The binder covers a stretch of beta strands and adjoining loops on the epsilon chain of ATP synthase from Candidatus Lambdaproteobacteria. This surface mixes leucine, isoleucine, phenylalanine and proline with charged side chains. A 71-residue minibinder lies against it, using two helices and the loop between them.

Target sequence: MSLILEIITPKARMVEVETTEVTLPGELGELGVLAGHIPLLTSLKSGVLRYQSVKETKAFAIHFGFAEIFNNRVTVLAKEAEAGALIDGAHAQAEVQRLHEALNSCEKSSKEEAKLIQELTKAETRLLASKS

Starting design: SPASPDGALTPEERAALEELAGAGEKILDRMERAGGEQAKSMSPGEARRLKRFLREYMRDIRELMAEEAAQ

Predicted structure:
Amino acid sequence: MSLILEIITPKARMVEVETTEVTLPGELGELGVLAGHIPLLTSLKSGVLRYQSVKETKAFAIHFGFAEIFNNRVTVLAKEAEAGALIDGAHAQAEVQRLHEALNSCEKSSKEEAKLIQELTKAETRLLASKS
Amino acid sequence: SPASPDGALTPEERAALEELAGAGEKILDRMERAGGEQAKSMSPGEARRLKRFLREYMRDIRELMAEEAAQ
């Protein structure tokens, strides 16, 4: 039995594929989905979505959104999503380092610090997805 | 095909926004019609919170489409 996975962002329909397994970055933790999974709606945090394609696992960096599981369909509505294979891992790693340094020298300010933390989380997610 | 002079949205972006809004509406409709089948594993408070967040996200998407069309 299989699932249909679709990922939709404001910019594009990123994916519509048949797969045997999807792993979602749920707000309460990683969630694994197989065919026959009960209906579920959850918010997604910034994290890596993984799914099976033939003999390999593919990955997407997801930056906040929602996932619904219903009738063997996983529908992801994301604010941003990036295919891991298209992410420049070296660039993502450089961004992580730059943001760590900026955060270390950040002047306490809750707004500036909070923004840097969000950017760092996004960059770390992108790096993780690129290593798929 | 060249970009529309009135809008910031390309045809692809508009189509994606319409699909996203449609999918969101279907999800909300299922939550209301089926008595919250997707919410069976969550408390009523959690279900209300998620519905509120999804409605707010859908509102933001519709406003983005409307703002682009007004230019």

Structures and binding outcomes here all come from computer prediction, so treat them as presumably sensible estimates that no experiment has checked. Each variant is built from the running best and compared with it, beginning with the starting design. Residues belong to the binder unless labelled as the target's.

## Variant 1: L20V, A23P, Y57I

In the first helix, L20 packs against target I8, T9, P10 and L77, while A23 only grazes the surface. In the second, Y57 rests on target F66 and K79 and hydrogen-bonds to the backbone of target A78.

The variant is predicted to bind much more weakly. The pose shifts, leaving V20 on target I8 and A12, P23 on target I8, and I57 on target P10. Smaller side chains and a helix-straining proline are all plausible culprits.

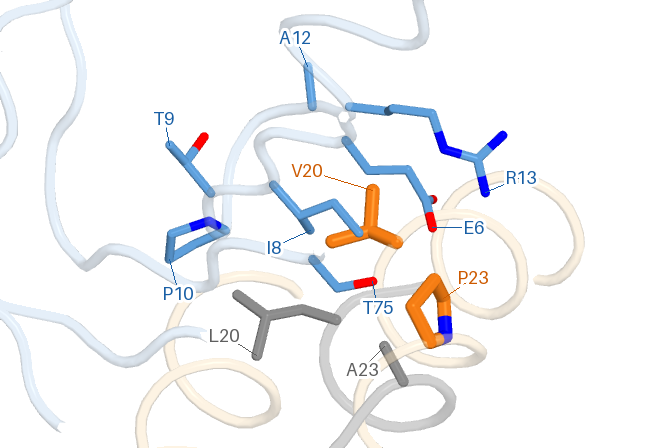
L20V and A23P near target I8, P10 and A12, with old side chains in gray, new ones in orange and target residues in blue. Here and below, any dashes link polar atoms that lie close in one sampled model; the text follows the consensus of the predictions, so the two can differ.

## Variant 2: E19I, A23S, I27V

All three edits fall in the first helix. E19 forms a salt bridge with target R13, A23 skims target I8, T75 and L77, and I27 packs against target L41 and E68.

Predicted binding is far weaker, and the model cannot place the binder reliably. Isoleucine cannot form the salt bridge and valine offers less packing surface, but their effects cannot be separated here.

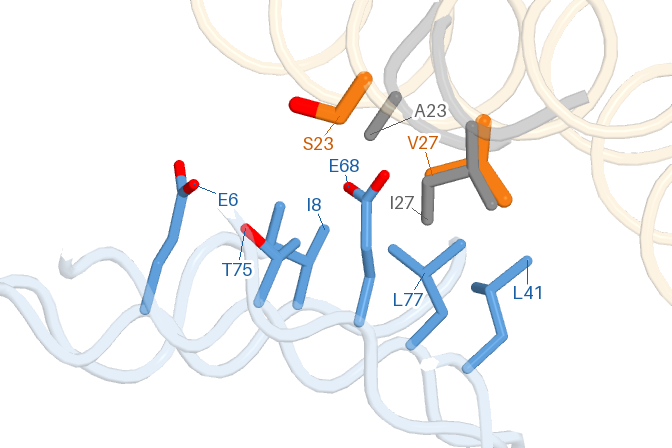
I27V and A23S with target I8, L41, E68 and L77.

## Variant 3: E19F

This time E19, the salt-bridge partner of target R13, changes alone, to phenylalanine.

The design is expected to bind much more weakly, again with no dependable pose. The charge pair probably helps hold the first helix in place.

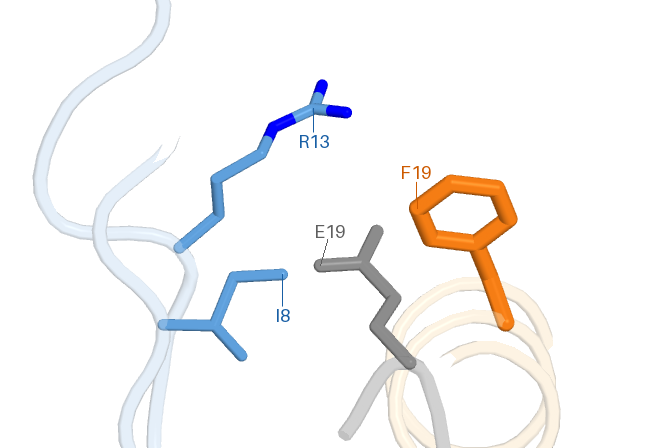
E19F beside target I8 and R13.

## Variant 4: Q38M

Q38, in the connecting loop, lies against target P39, L40, L41 and E68 and hydrogen-bonds to that glutamate.

With methionine here, predicted binding weakens. M38 keeps the same neighbours but loses the hydrogen bond, and Y57 comes off target F66. The amide may help in this pose, although the distant change muddies that explanation.

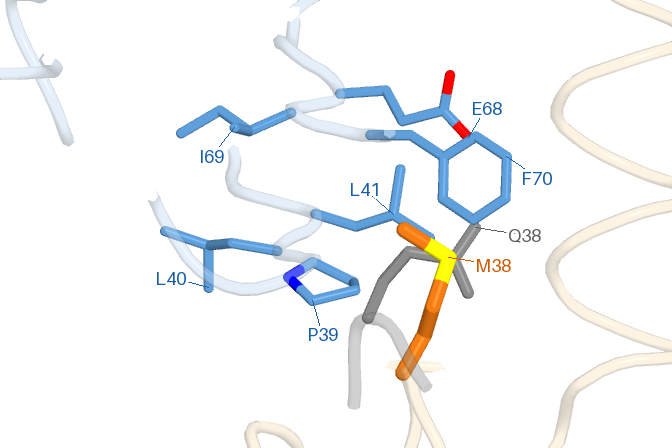
Q38M among target P39, L40, L41 and E68.

## Variant 5: E13R, A23E, S41R

These residues all make only glancing contact: E13 with target P10 and K11, A23 with target I8, T75 and L77, and the loop's S41 with target I38 and L40.

The combination is predicted to bind more tightly and becomes the running best. R13 hydrogen-bonds to the backbone of target K11. E23 packs on target I8, despite the like charge of target E6 nearby, and R41 finds no lasting partner.

The pose also shifts. L20 gains target A12 and R13, F53 gains target G65, and A16 and L17 lose their contacts. Y57 now lies over target I8, T9, P10 and L77. The new hydrogen bond and the reseating may both help, but this variant cannot single out an edit.

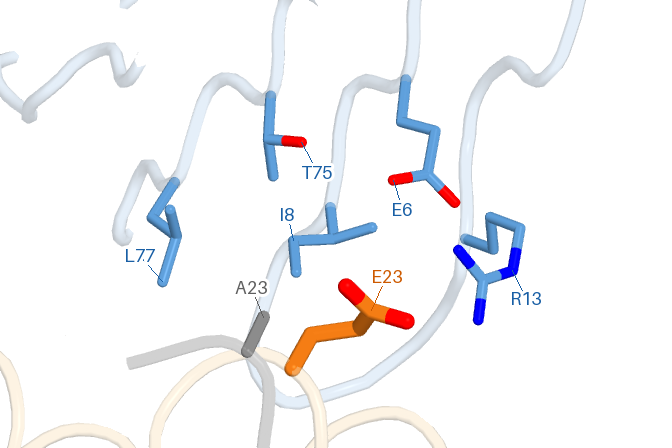
A23E with target E6, I8, T75 and L77.

## Variant 6: Q38M

The edit returns in the new pose. Here Q38 touches target P39, L40, L41, E68 and F70, with a hydrogen bond to target E68 and a backbone-to-backbone one to target L41.

Predicted binding is about the same, and the edit is not kept. M38 retains most of the packing without either hydrogen bond, and E37 leaves target P39. Those bonds appear dispensable in this setting, perhaps because methionine's nonpolar packing compensates.

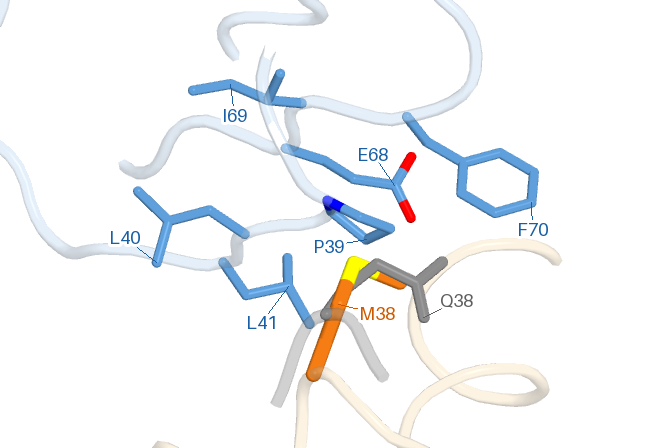
Q38M near target P39, L41, E68 and F70.

## Variant 7: R13H

Histidine replaces R13, which reaches from the first helix to hydrogen-bond with the backbone of target K11.

The model predicts much weaker binding. H13 has no persistent contact with the target. Shorter and mostly uncharged, it seems a poor substitute for arginine's reach and charge.

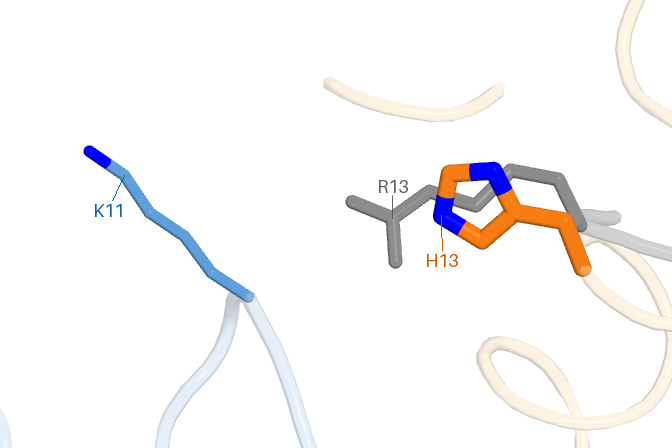
R13H beside target K11.

## Variant 8: I27A

I27 extends from the first helix onto target L41, E68 and L77.

Trimmed to alanine, the binder is predicted to hold on more weakly. A27 just brushes target L77, while E37 leaves target P39 and Q38 loses its hydrogen bonds. Isoleucine's bulk probably covers the target's leucines and helps seat the loop.

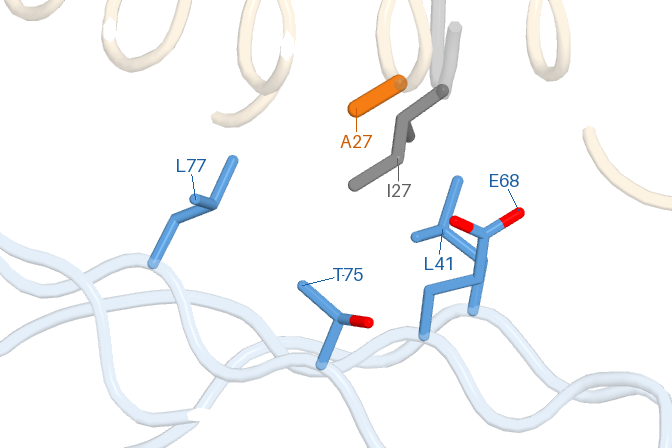
I27A facing target L41, E68 and L77.

## Variant 9: L20V, G24W, E37Y

L20 packs against target I8, A12 and R13. One helical turn along, G24 scarcely meets target L77, and the loop's E37 rests on target P39.

Expected binding drops sharply. W24 does reach target L77, and Y37 hydrogen-bonds to target E68 and packs on target F70. But the pose shifts, V20 keeps only target I8, and R13 loses its hydrogen bond. The large rings may gain their contacts by displacing more useful ones.

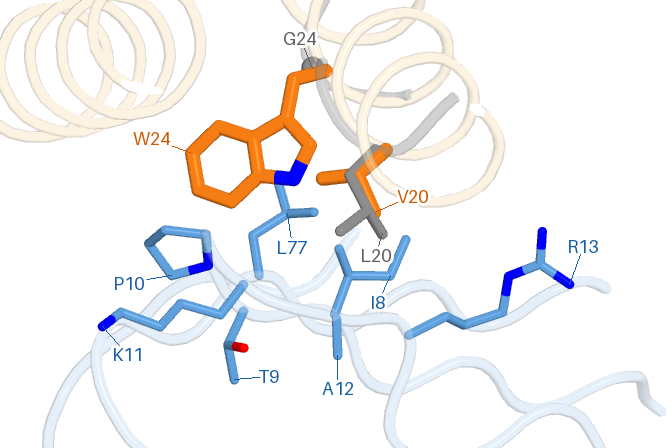
L20V and G24W with target I8, A12, R13 and L77.

## Variant 10: E37D, L54M, Y57Q

E37 touches target P39. In the second helix, L54 grazes target L77, and Y57 covers target I8, T9, P10 and L77.

This set is predicted to bind far more weakly. D37 and M54 make no stable contacts, and Q57 retains only target P10. The pose shifts, breaking R13's hydrogen bond and bringing E19 near the like-charged target E6. A polar amide likely suits this greasy patch poorly, though the other edits may contribute.

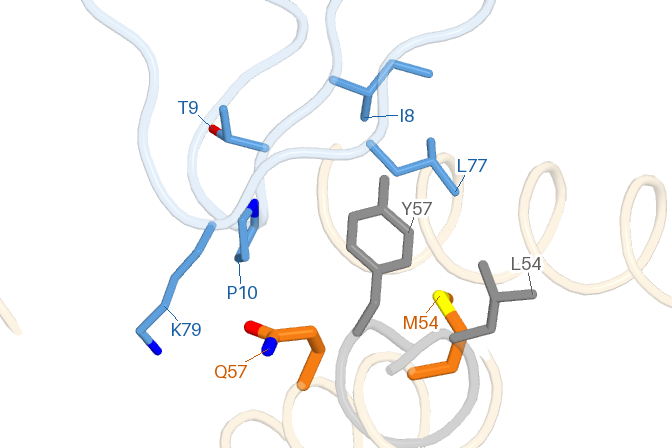
Y57Q and L54M near target I8, P10 and L77.

## Variant 11: I61W

I61, further along the second helix, packs against target P10.

Tryptophan makes predicted binding much weaker. W61 hardly touches the proline, Y57 loses target I8, and Q38 no longer packs on target E68. The ring is probably too large to settle where isoleucine fits.

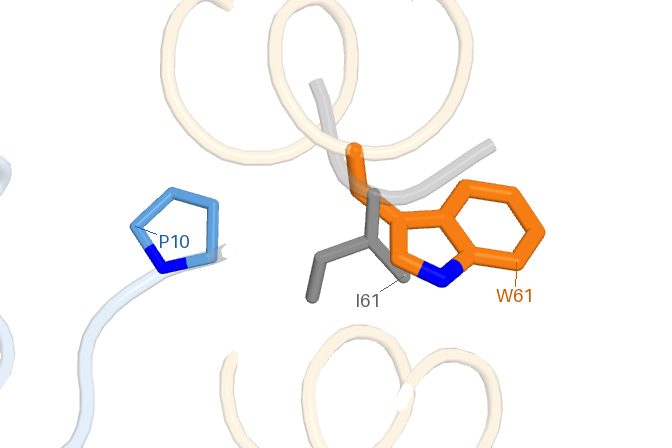
I61W beside target P10.

## Variant 12: R13Y

Tyrosine now takes the place of R13 and faces its hydrogen-bond partner, the backbone of target K11.

The design is predicted to bind much more weakly. Yet Y13 keeps that bond, and Y57 gains one to the backbone of target T9. Elsewhere, E56 loses its salt bridge with target K79, and Q38 its packing on target E68. The local contacts do not explain the drop, so arginine's charge or flexibility may matter too.

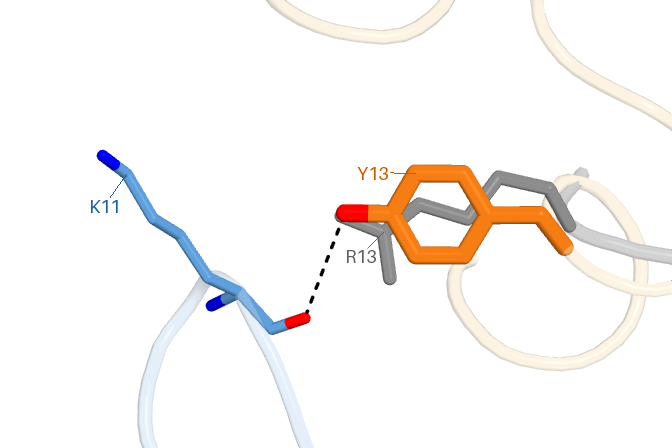
R13Y next to target K11.

## Variant 13: M42Y

M42 sits in the loop and packs against target L41 and F66.

Weaker binding is predicted for the tyrosine version. Y42 keeps only target L41, while E37 and Q38 come off target P39 and Q38 also leaves target L40. A rigid ring seems to disturb a loop that accommodates flexible methionine.

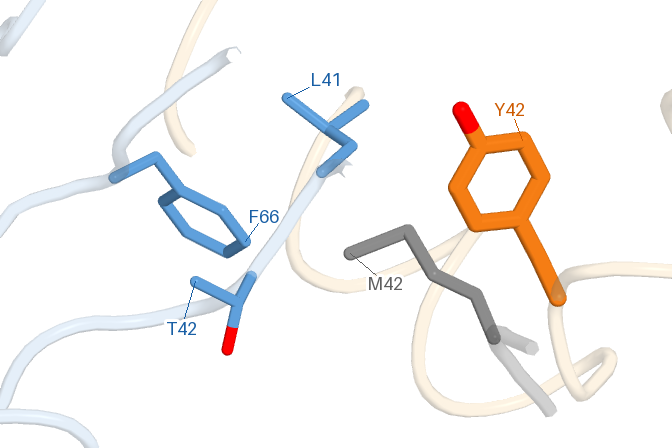
M42Y with target L41, T42 and F66.

## Variant 14: L64M

L64, late in the second helix, leans on target K11.

The variant is expected to bind more weakly, even though M64 touches both target P10 and K11. The contacts offer no clear reason, and a wider reach evidently need not improve the prediction.

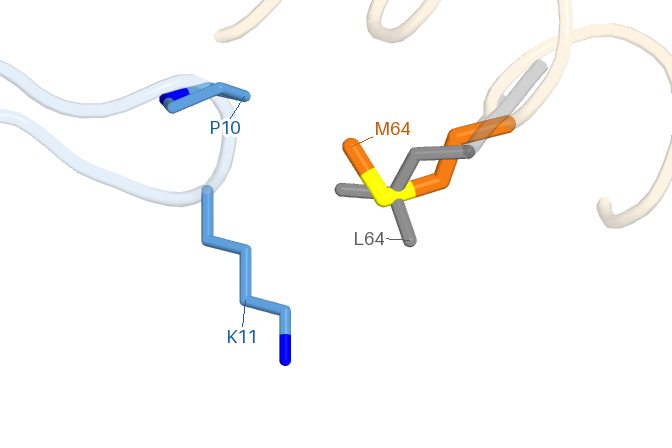
L64M near target P10 and K11.

## Variant 15: E37D

This edit shortens E37, which rests on target P39, while keeping its charge.

Predicted binding is essentially unchanged, and the running best stays. D37 has no regular partner, and Q38 loses its backbone bond to target L41 and its packing on target E68. These contacts seem to add little, which points to the helix edits as the likelier trouble in variant 10.

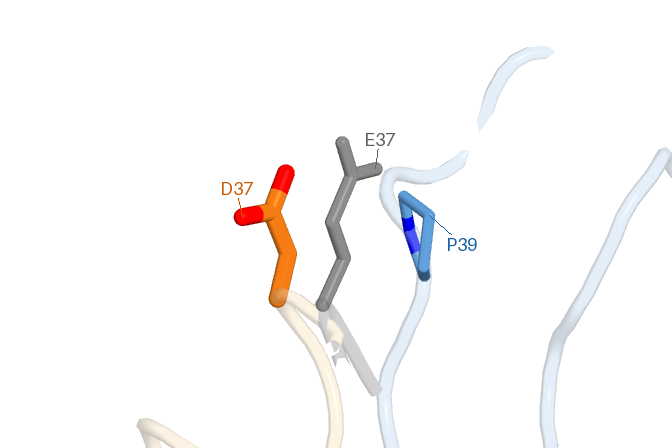
E37D beside target P39.

## Variant 16: Y57F

Y57 lies across target I8, T9, P10 and L77. Phenylalanine keeps its ring and removes the hydroxyl.

This variant is predicted to bind more tightly and becomes the running best. F57 packs against the same residues. In this pose, tyrosine's hydroxyl shows no hydrogen bond to the target, so removing it may spare the cost of burying an unpaired polar group.

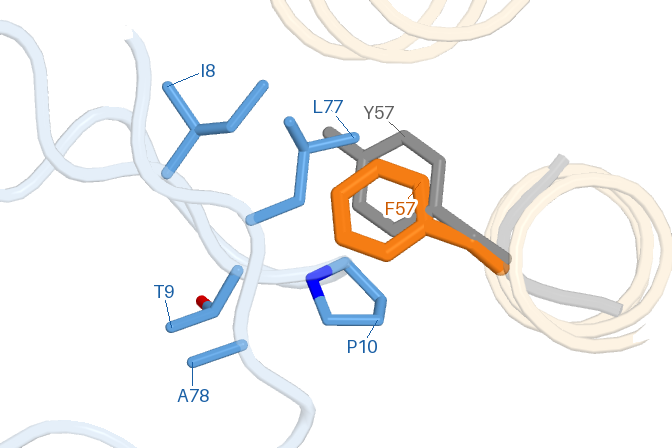
Y57F over target I8, T9, P10 and L77.

## Variant 17: R13E

R13, still hydrogen-bonded to the backbone of target K11, reverts to its original glutamate.

Predicted binding falls steeply. E13 makes no sustained contact, and D60 loses its salt bridge with target K79. Glutamate cannot donate a hydrogen bond through its charged side chain. This isolated reversal suggests that arginine contributed to the gain in variant 5.

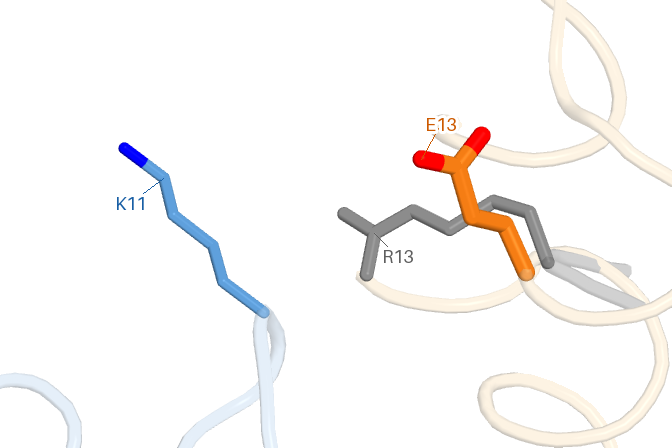
R13E beside target K11.

## Variant 18: E19F, E23A, Q38M

E19 pairs with target R13, and E23 packs on target I8 near target E6. Q38 lies along target P39, L40 and L41, hydrogen-bonding to target L41 and E68.

Together, the edits are predicted to weaken binding greatly. F19 packs on target R13, A23 only skims target I8 and L77, and M38 packs without the hydrogen bonds. M42 also loses target F66, and D60 its salt bridge. Given variant 3, E19F is a likely contributor, and relieving the like-charge pairing at position 23 does not rescue the design.

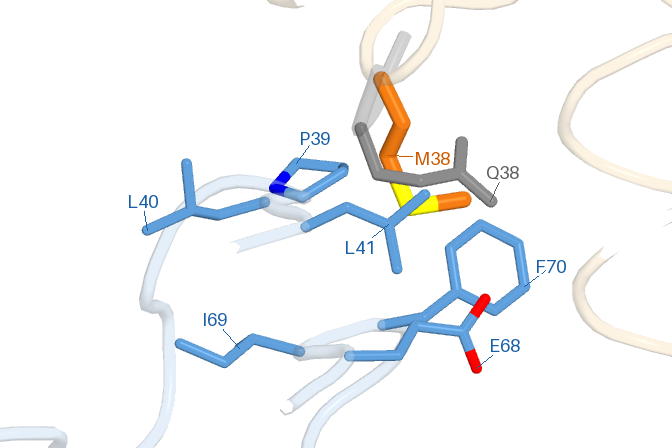
Q38M alongside target P39, L40, L41 and E68.

## Variant 19: R13E, Q38M, D60E

R13 bonds to the backbone of target K11, and Q38 to target L41 and E68. In the second helix, D60 packs on target P10 and forms a salt bridge with target K79.

The design is expected to bind far more weakly. E13 loses its hold, M38 keeps only packing contacts, and E60 stays on target P10, but neither it nor E56 pairs with target K79. R13E alone causes a large drop, so the other edits are hard to judge.

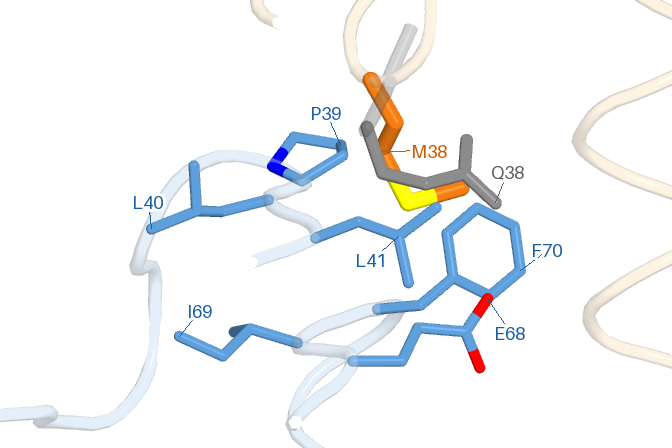
Q38M with target P39, L40, L41 and E68.

## What this target wants

The best design overall is variant 16, which carries E13R, A23E, S41R and Y57F. Its interface is modelled with confidence, and it is predicted to bind more tightly than the starting design.

Final sequence: SPASPDGALTPERRAALEELAGEGEKILDRMERAGGEQAKRMSPGEARRLKRFLREFMRDIRELMAEEAAQ

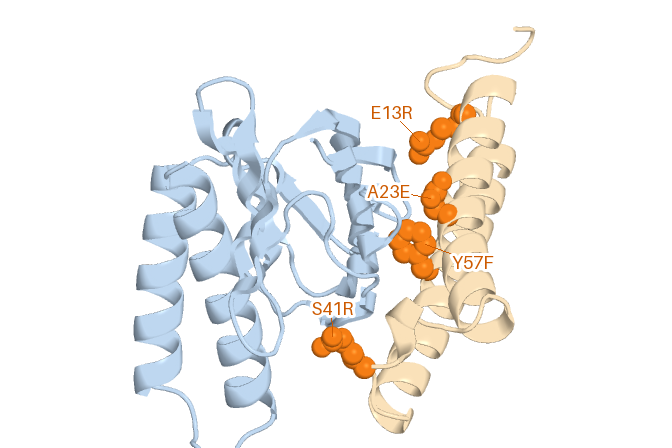
The final complex, with the target in pale blue, the binder in pale orange and side chains that differ from the start as orange spheres.

The predictions favor a well-fitted nonpolar centre. Phenylalanine at 57 covers target I8, T9, P10 and L77, isoleucine at 27 meets target L41 and L77, and methionine at 42 spans target L41 and F66. Isoleucine at 61 and leucine at 64 suit target P10 and K11. L20 packs on target I8, and L50 and F53 on target F66, though none is tested alone.

Around that centre, the predictions favor arginine at 13 for the backbone of target K11, and glutamate at 19 for target R13. The final model also pairs R30 with target E68, and E56 and D60 with target K79, although their individual value is unknown. The loop is more forgiving at 37, which accepts aspartate, and at 38, where methionine's effect depends on the background.

The changes to avoid, on this computed evidence, are replacing the charges at 13 or 19, shrinking 27 to alanine, putting bulky rings at 42 or 61, and leaving an unpaired polar group at 57.